# Side chains at the interface of a minibinder and a Prevotella protein

The target is UPF0102 protein SAMN04487852_10383 from unclassified Prevotella, possibly a single domain of it.

Target sequence: MAEHNDLGKWGEDLAADYLQRKGYVILERDWRSGHRDLDIIALDGDTIVFVEVKTRSNKLFTDPVDAVGYQKIRNLQQAANHYVKYRRINRDIRFDIVCVTGTSDSEADIEHIEGAF

Starting minibinder: SEEERQARAARRARRRLAEENEKSVADLRENVEELKEDYEEDEDTPRNRRYIRALDELLKIIDENRGTISFLDVISEFIRLMKAAEKEEQ

Predicted structure:
Amino acid sequence: MAEHNDLGKWGEDLAADYLQRKGYVILERDWRSGHRDLDIIALDGDTIVFVEVKTRSNKLFTDPVDAVGYQKIRNLQQAANHYVKYRRINRDIRFDIVCVTGTSDSEADIEHIEGAF
Amino acid sequence: SEEERQARAARRARRRLAEENEKSVADLRENVEELKEDYEEDEDTPRNRRYIRALDELLKIIDENRGTISFLDVISEFIRLMKAAEKEEQ
Repeated sequence: MAEHNDLGKWGEDLAADYLQRKGYVILERDWRSGHRDLDIIALDGDTIVFVEVKTRSNKLFTDPVDAVGYQKIRNLQQAANHYVKYRRINRDIRFDIVCVTGTSDSEADIEHIEGAF
Repeated sequence: SEEERQARAARRARRRLAEENEKSVADLRENVEELKEDYEEDEDTPRNRRYIRALDELLKIIDENRGTISFLDVISEFIRLMKAAEKEEQ
């Protein structure tokens, strides 16, 4: 539990830094509204990007997109719709995945999948 | 009176919402500053210098409109200024 939270936070910090270095501006982190959670919300050009961060210690699993199940995708889309209404956004949106592989004790490998769903 | 109590409650609620917006804008301002710093630490190119100037202008707009600028306004200005910096790249 605690180790999972620490790894997740570490991965999210790395993902945010990675996105900033690509020229995204971070709009929100850990946005919560009721049961709705969005990891990172950023602006890439004029597109609002909802970024799901997946952190893992190794690459034993399949493609990062395959690691995000159908129900999670639907939940993310619903959360994004609520965020858009909350901030009154009238711009294109996109859903990305950033997969961070490694631990705080090791070099991280970052894979960024734009428009993952 | 009951009307006076309700009016005071409404004023307090509006004040809290304004404070929440101000915090949201301040947090976004901090992220804009971090983005600018990333460009400043990056390669010194005409493109990056244009982006740095655009982000500086955005920071000035936020600061000069403290208390009245909304979160959405900052996003709109960011997009406008960065698009202008891209066009000058030609």

All structures here are computed, and every effect on binding is an estimate that no experiment has tested.

## The contact with target Asp46 and the binder's first helix

We begin with Lys83Gln, which comes out far behind the starting design in the prediction. Lys83, on the binder's third helix, rests against target Asp46 and forms a salt bridge with it. With glutamine, the model cannot place the binder reliably. Glutamine is shorter and neutral, so the lost charge pairing is a likely cause.

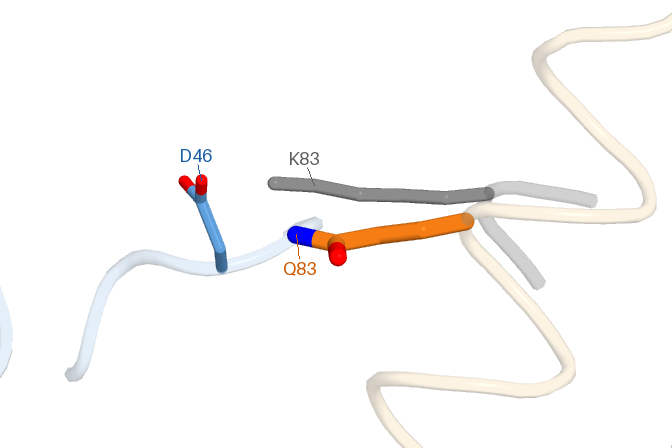
Lys83Gln near target Asp46, overlaid on the earlier pose, with the old side chain gray, the new one orange and target residues blue. These views use one predicted model apiece and draw its polar contacts as dashes; the discussion ignores those that don't recur across predictions.

Next is Glu20Asp, and predicted affinity is much lower. Binder Glu20, on the first helix, has no consistent contact with the target, yet the aspartate variant finds no dependable docking position. The contacts don't explain this.

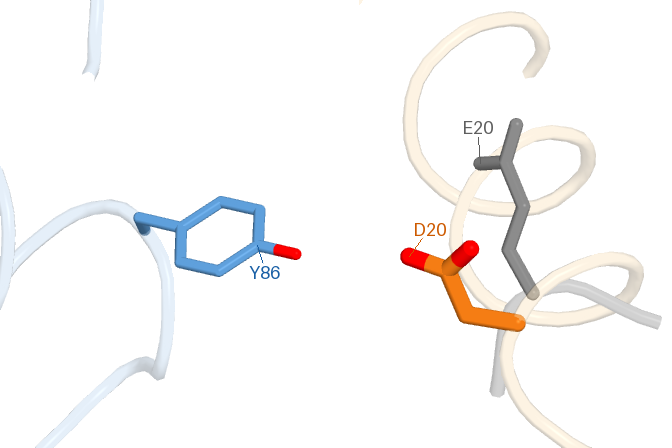
Glu20Asp near target Tyr86, superimposed on the earlier pose.

With Asn31Arg+Ser76Ala, the predicted effect is strongly negative. Binder Asn31 lies against target Ile26 and hydrogen-bonds to its backbone, while binder Ser76 hydrogen-bonds to target Arg91. Arginine is much longer than asparagine, and alanine has no hydroxyl. The binding mode becomes uncertain, and either edit could be responsible.

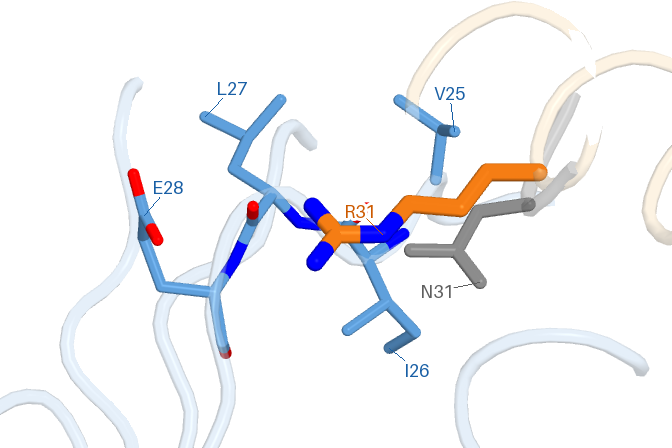
Asn31Arg on the earlier pose, beside target Val25, Ile26, Leu27 and Glu28.

## The hydrophobic patch around target Val25 and Leu27

Leu28Ile+Leu35Val+Ser76Met is a far poorer predicted binder. On the first helix, binder Leu28 meets target Leu27, and binder Leu35 covers target Gly23 and Val25. Both become beta-branched residues, which helices accommodate less readily, and methionine gives up the serine's hydrogen bond to target Arg91. No clear complex emerges, and we cannot separate the three effects.

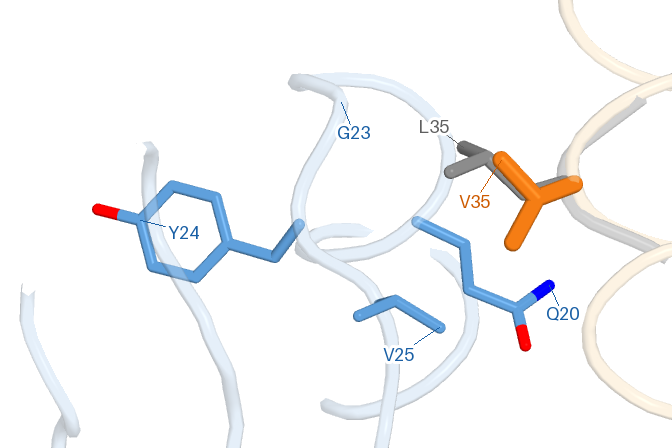
Leu35Val overlaid on the earlier pose, with target Gln20, Gly23, Tyr24 and Val25.

Leu28Ala, on its own, is predicted to destabilize the complex severely. Alanine suits a helix well, but its methyl group probably cannot reach target Leu27 as the leucine does. The model loses track of the interface, suggesting that this hydrophobic contact matters.

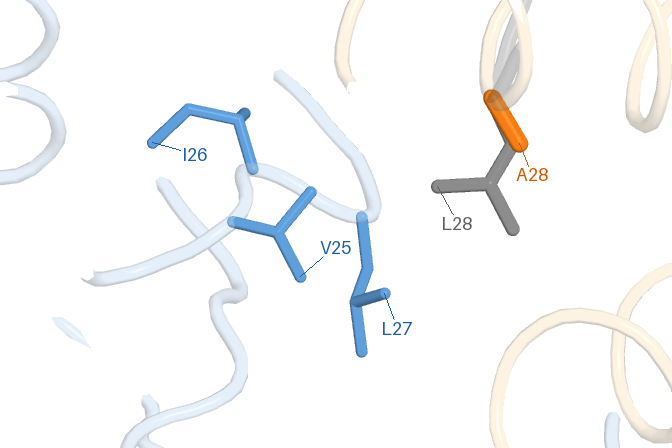
Leu28Ala against target Val25, Ile26 and Leu27, shown in the earlier pose.

Phe71Leu also comes out far behind in the prediction. From the third helix, binder Phe71 touches both target Leu27 and Arg87. Leucine is still hydrophobic, but it yields no trustworthy arrangement of the two proteins. A broad aromatic face may be needed to span a leucine and an arginine together.

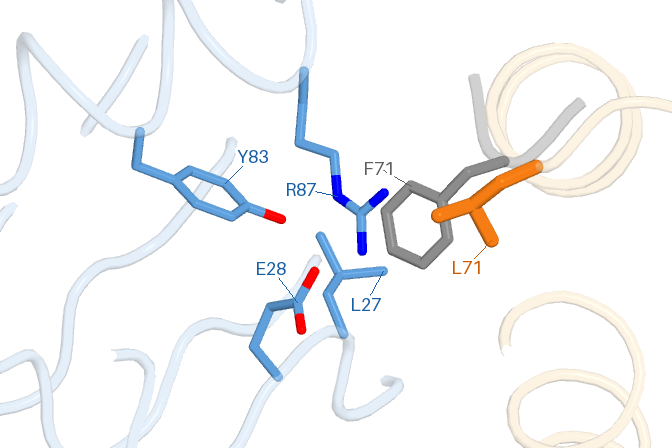
Phe71Leu superimposed on the earlier pose, near target Leu27, Glu28, Tyr83 and Arg87.

## The target's loop from Arg87 to Arg91

For Asn31Gly+Leu72Phe+Ile79Thr, predicted affinity is far lower. Glycine removes the binder side chain that bonds to the backbone of target Ile26. Binder Leu72, which only grazes target Arg87, Arg88 and Ile89, grows bulkier. Binder Ile79, nestled against target Leu43, Asp46 and Arg91, turns more polar. Any of these might account for the unresolved docking.

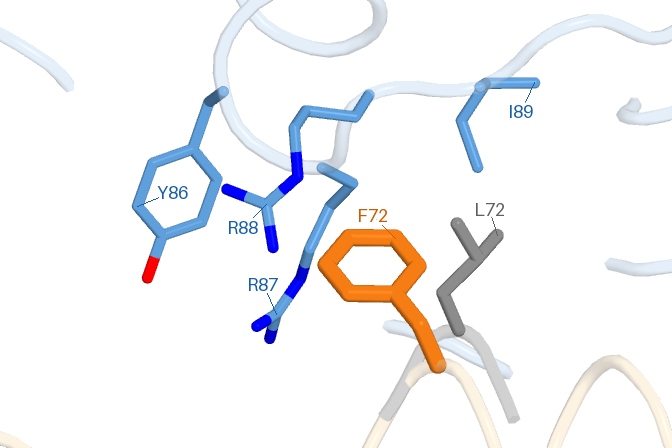
Leu72Phe in the earlier pose, alongside target Tyr86, Arg87, Arg88 and Ile89.

The next step, Ser76Asp, comes out ahead in the prediction. The serine's hydrogen bond to target Arg91 becomes a salt bridge, and a carboxylate's attraction to the positive guanidinium plausibly explains the gain. Elsewhere, binder Asp38 no longer sits close to the like charge of target Asp17, which may help too. This design becomes the incumbent, the one we edit from here.

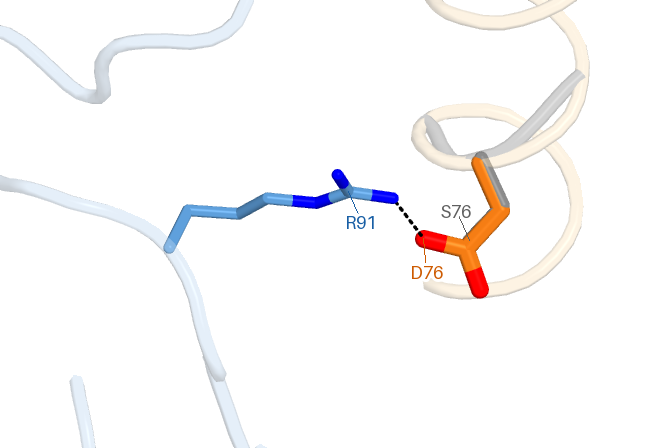
Ser76Asp beside target Arg91.

Val32Trp+Ile79Leu has a large negative predicted effect. Binder Val32 only brushes target Val25, and tryptophan adds considerable bulk there. Leucine shifts the branch point of the side chain facing target Leu43, Asp46 and Arg91. Crowding at either site is possible, but the modeled placement is too uncertain to tell.

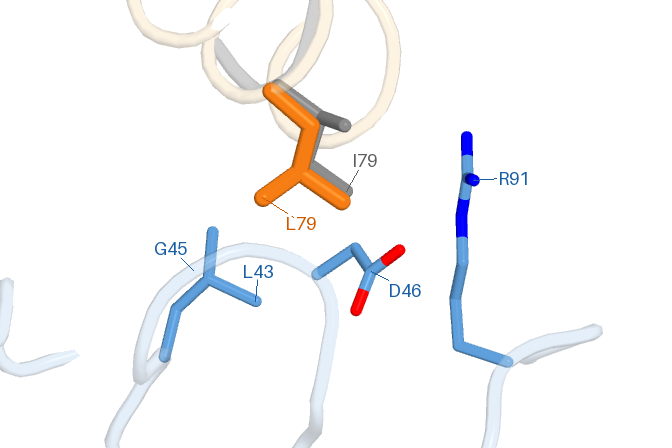
Ile79Leu overlaid on the earlier pose, with target Leu43, Gly45, Asp46 and Arg91.

Leu72Tyr+Asp76Thr is a much poorer predicted binder than the incumbent. Binder Leu72 now leans on target Arg88, and tyrosine puts a larger ring in its place. Threonine removes the charge that pairs with target Arg91. The complex is left poorly defined, which fits a useful salt bridge, although the tyrosine could contribute.

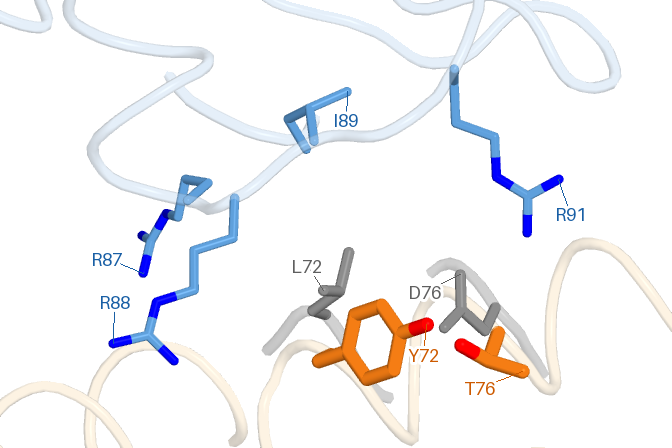
Leu72Tyr+Asp76Thr on the earlier pose, facing target Arg87, Arg88, Ile89 and Arg91.

## The surface around target Leu43

Ile79Val is predicted to stabilize the complex, and we carry it forward. Binder Val79 touches the same target residues as isoleucine did: Leu43, Asp46 and Arg91. The contacts therefore don't explain the gain. Perhaps one less carbon makes an easier fit between the salt bridges on either side.

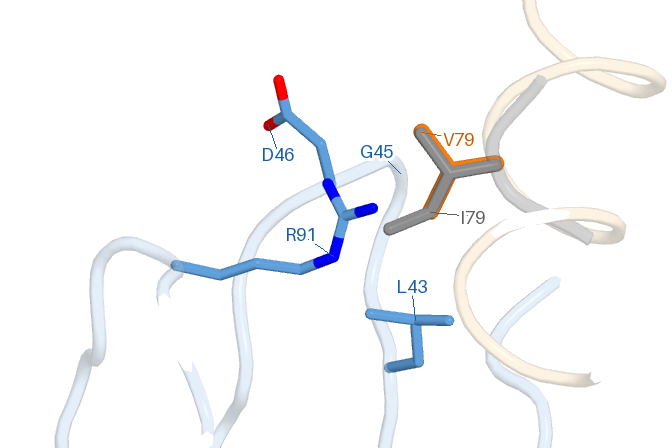
Ile79Val among target Leu43, Gly45, Asp46 and Arg91.

With Ile75Gln, predicted affinity is lower. Binder Ile75 sits against target Leu27, and glutamine keeps that contact while also reaching target Leu43. Both partners are hydrophobic, however, so the amide probably gives up water without gaining hydrogen bonds in return. Touching more of the target need not help.

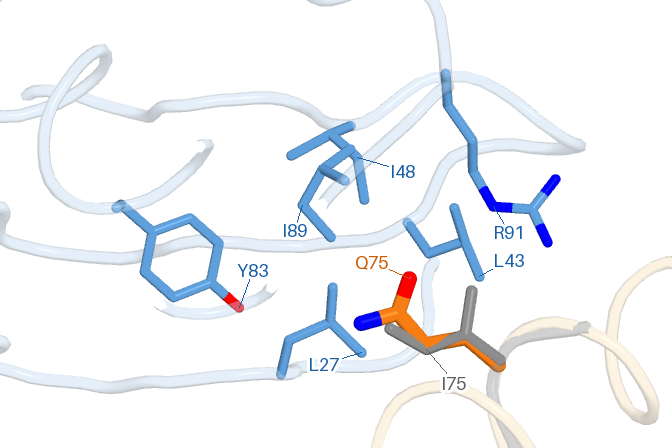
Ile75Gln with target Leu27, Leu43, Ile48, Tyr83, Ile89 and Arg91.

Leu35Phe+Phe78Val+Val79Tyr falls far behind in the prediction. In the incumbent, binder Leu35 contacts target Gln20, Gly23 and Val25, and binder Phe78 covers target Val25 and Leu43. The edits strip away that ring while adding rings at binder positions 35 and 79. Redistributing the bulk may spoil the fit, since no convincing binding mode remains.

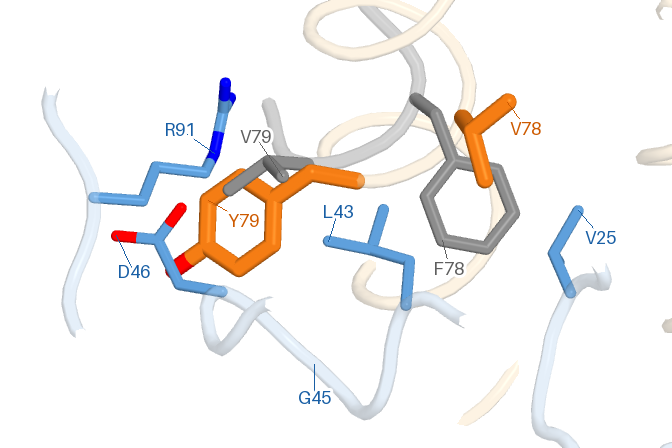
Val79Tyr+Phe78Val near target Val25, Leu43, Gly45, Asp46 and Arg91.

The predicted effect of Val79Lys is sharply negative. Lysine might seem a good partner for target Asp46, but the valine it replaces also touches target Leu43 and Arg91. A long, positive side chain probably suits neither neighbor, and the model cannot settle on a complex.

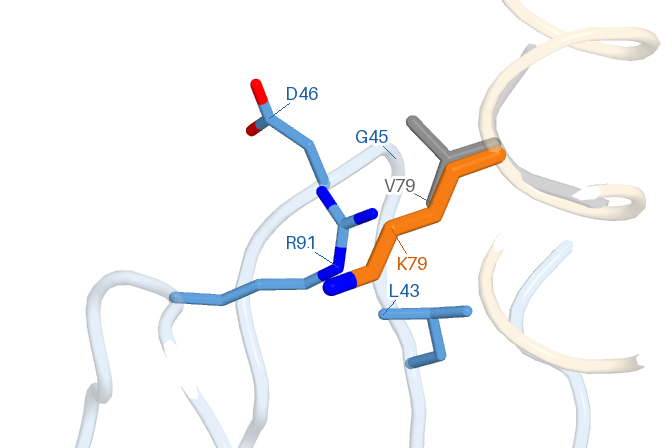
Val79Lys superimposed on the earlier pose, with target Leu43, Gly45, Asp46 and Arg91.

## The target helix around Gln20 and the contacts beyond it

Leu35Phe+Glu41Asn+Phe71Met is predicted to destabilize the complex greatly. Phenylalanine again enlarges the binder side chain over target Gln20, Gly23 and Val25. Asparagine replaces a binder glutamate that just skims target Arg21, and methionine removes the ring against target Leu27 and Arg87. The docking becomes unreliable, as it did with Phe71Leu, but no single edit can be blamed.

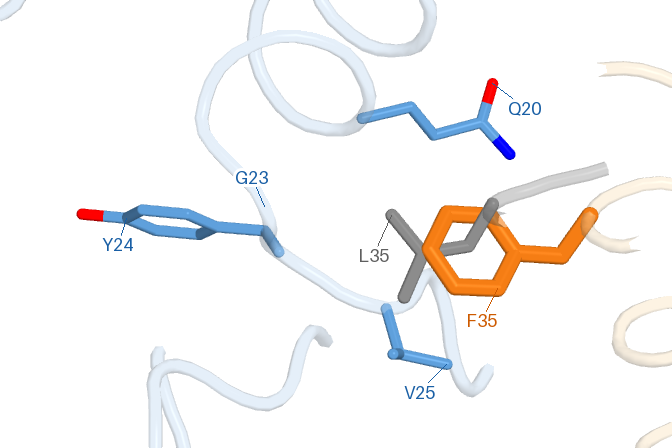
Leu35Phe beside target Gln20, Gly23, Tyr24 and Val25.

Glu20Asp+Asp38Tyr is a better predicted binder and becomes the incumbent. Binder Asp38 had a hydrogen bond to target Gln20. Tyrosine instead hydrogen-bonds to target Asp17 and lies along Asp17, Gln20 and Arg21, while binder Glu34 gains contact with Gln20. At binder position 20, a faint touch on target Tyr86 disappears.

A ring tipped with a hydroxyl suits this polar helix surface, and Glu20Asp alone fared badly in the starting design. That makes the tyrosine a plausible source of the gain, though it is never tested by itself.

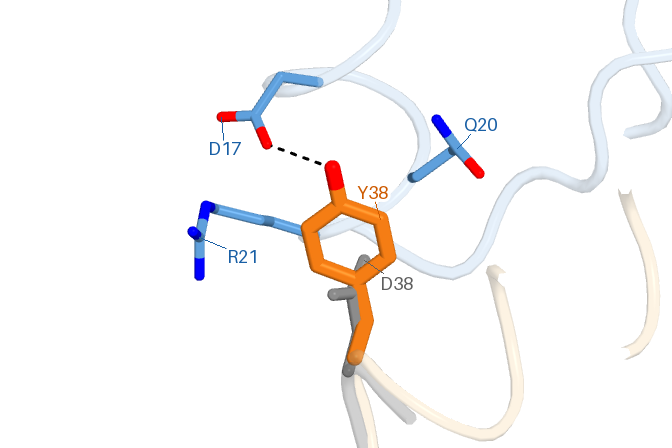
Asp38Tyr along target Asp17, Gln20 and Arg21.

With Leu28Arg+Lys83Asn, predicted affinity is much lower. Arginine brings a charge to the binder's hydrophobic contact with target Leu27, and asparagine cannot keep the salt bridge to target Asp46. The model finds no secure placement. Both positions have proved sensitive to single edits, so both may contribute.

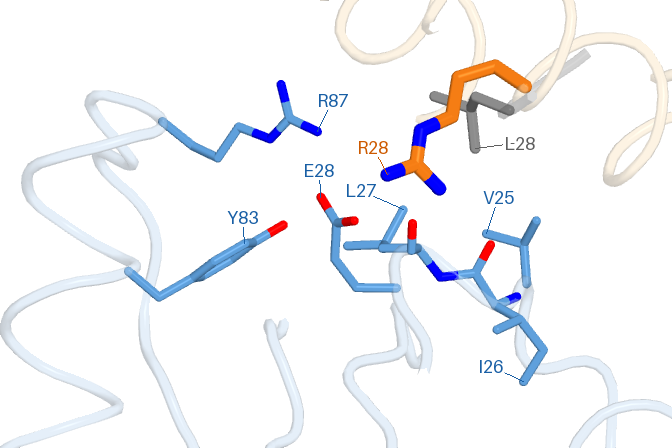
Leu28Arg in the earlier pose, near target Val25 through Glu28, Tyr83 and Arg87.

Glu34Gln+Leu72Ile leaves predicted affinity about the same, and we keep the incumbent. Binder Glu34 rests on target Gln20, which glutamine only grazes. Binder Leu72 rests on target Arg88, while isoleucine makes glancing contact with Arg87, Arg88 and Ile89. These contacts seem to tolerate conservative edits, unless the two effects cancel.

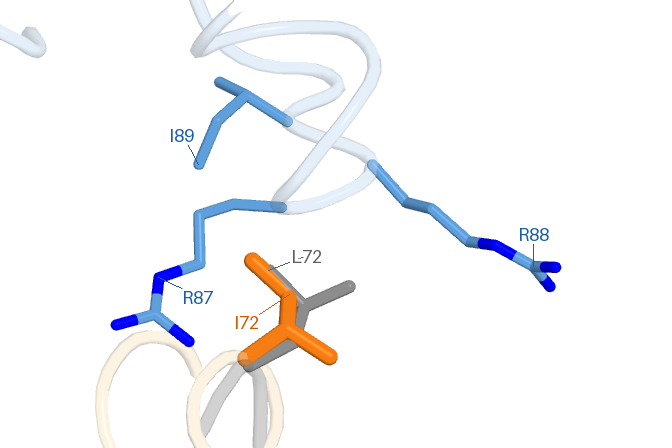
Leu72Ile next to target Arg87, Arg88 and Ile89.

Leu17Glu+Leu35Ser+Phe78Tyr comes out ahead in the prediction, and all three edits are kept. Binder position 17 has no lasting target contact before or after. Binder Leu35 covered target Gly23, Tyr24 and Val25, whereas serine only brushes Gln20, Tyr24 and Val25. Binder Tyr78 keeps the ring's contacts with target Val25 and Leu43. The contacts offer no clear reason for the gain, and we cannot credit any one edit.

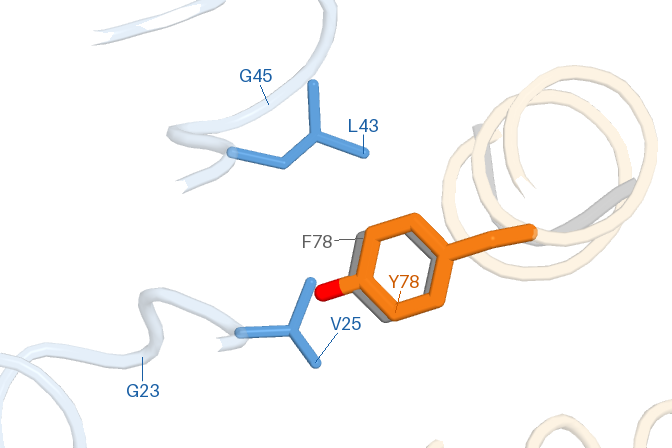
Phe78Tyr with target Gly23, Val25, Leu43 and Gly45.

## The assembled interface

That step gives us the best design overall, carrying Leu17Glu+Glu20Asp+Leu35Ser+Asp38Tyr+Ser76Asp+Val79 in place of Ile79+Phe78Tyr. It is a far better predicted binder than the starting design, and its interface is modeled with confidence.

Final minibinder: SEEERQARAARRARRREAEDNEKSVADLRENVEESKEYYEEDEDTPRNRRYIRALDELLKIIDENRGTISFLDVIDEYVRLMKAAEKEEQ

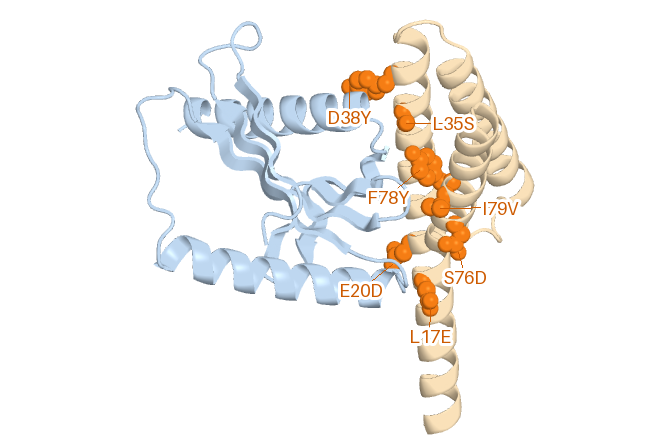
The whole final complex, with the target pale blue, the binder pale orange and the side chains that differ from the start as orange spheres.

So what does this target want? The predictions favor hydrophobic cover for its strand residues Val25, Leu27 and Leu43. Binder Leu28, Phe71 and Ile75 gather on Leu27, and an aromatic ring at binder position 78 spans Val25 and Leu43. Shrinking position 28, removing the ring at 71 or making 75 polar each lowers predicted affinity.

Beside that patch, the predictions favor complementary charges: binder Asp76 for target Arg91, and binder Lys83 for target Asp46. Between them, position 79 does best with a small hydrophobic valine, and lysine is a choice to avoid.

Along the first helix, the favored design keeps binder Ser24 hydrogen-bonded to target Arg87 and binder Asn31 to the backbone of target Ile26, though neither is tested alone. Binder Glu34 bonds to target Gln20, and binder Tyr38 lies along the target helix with a hydrogen bond to Asp17. Binder position 35 can be as small as serine, at least alongside Tyr78, while designs with new rings at 32, 35, 72 or 79 all fare poorly, always in combination with other edits. Above all, the predictions favor keeping the cluster on target Leu27 intact, with both salt bridges in place.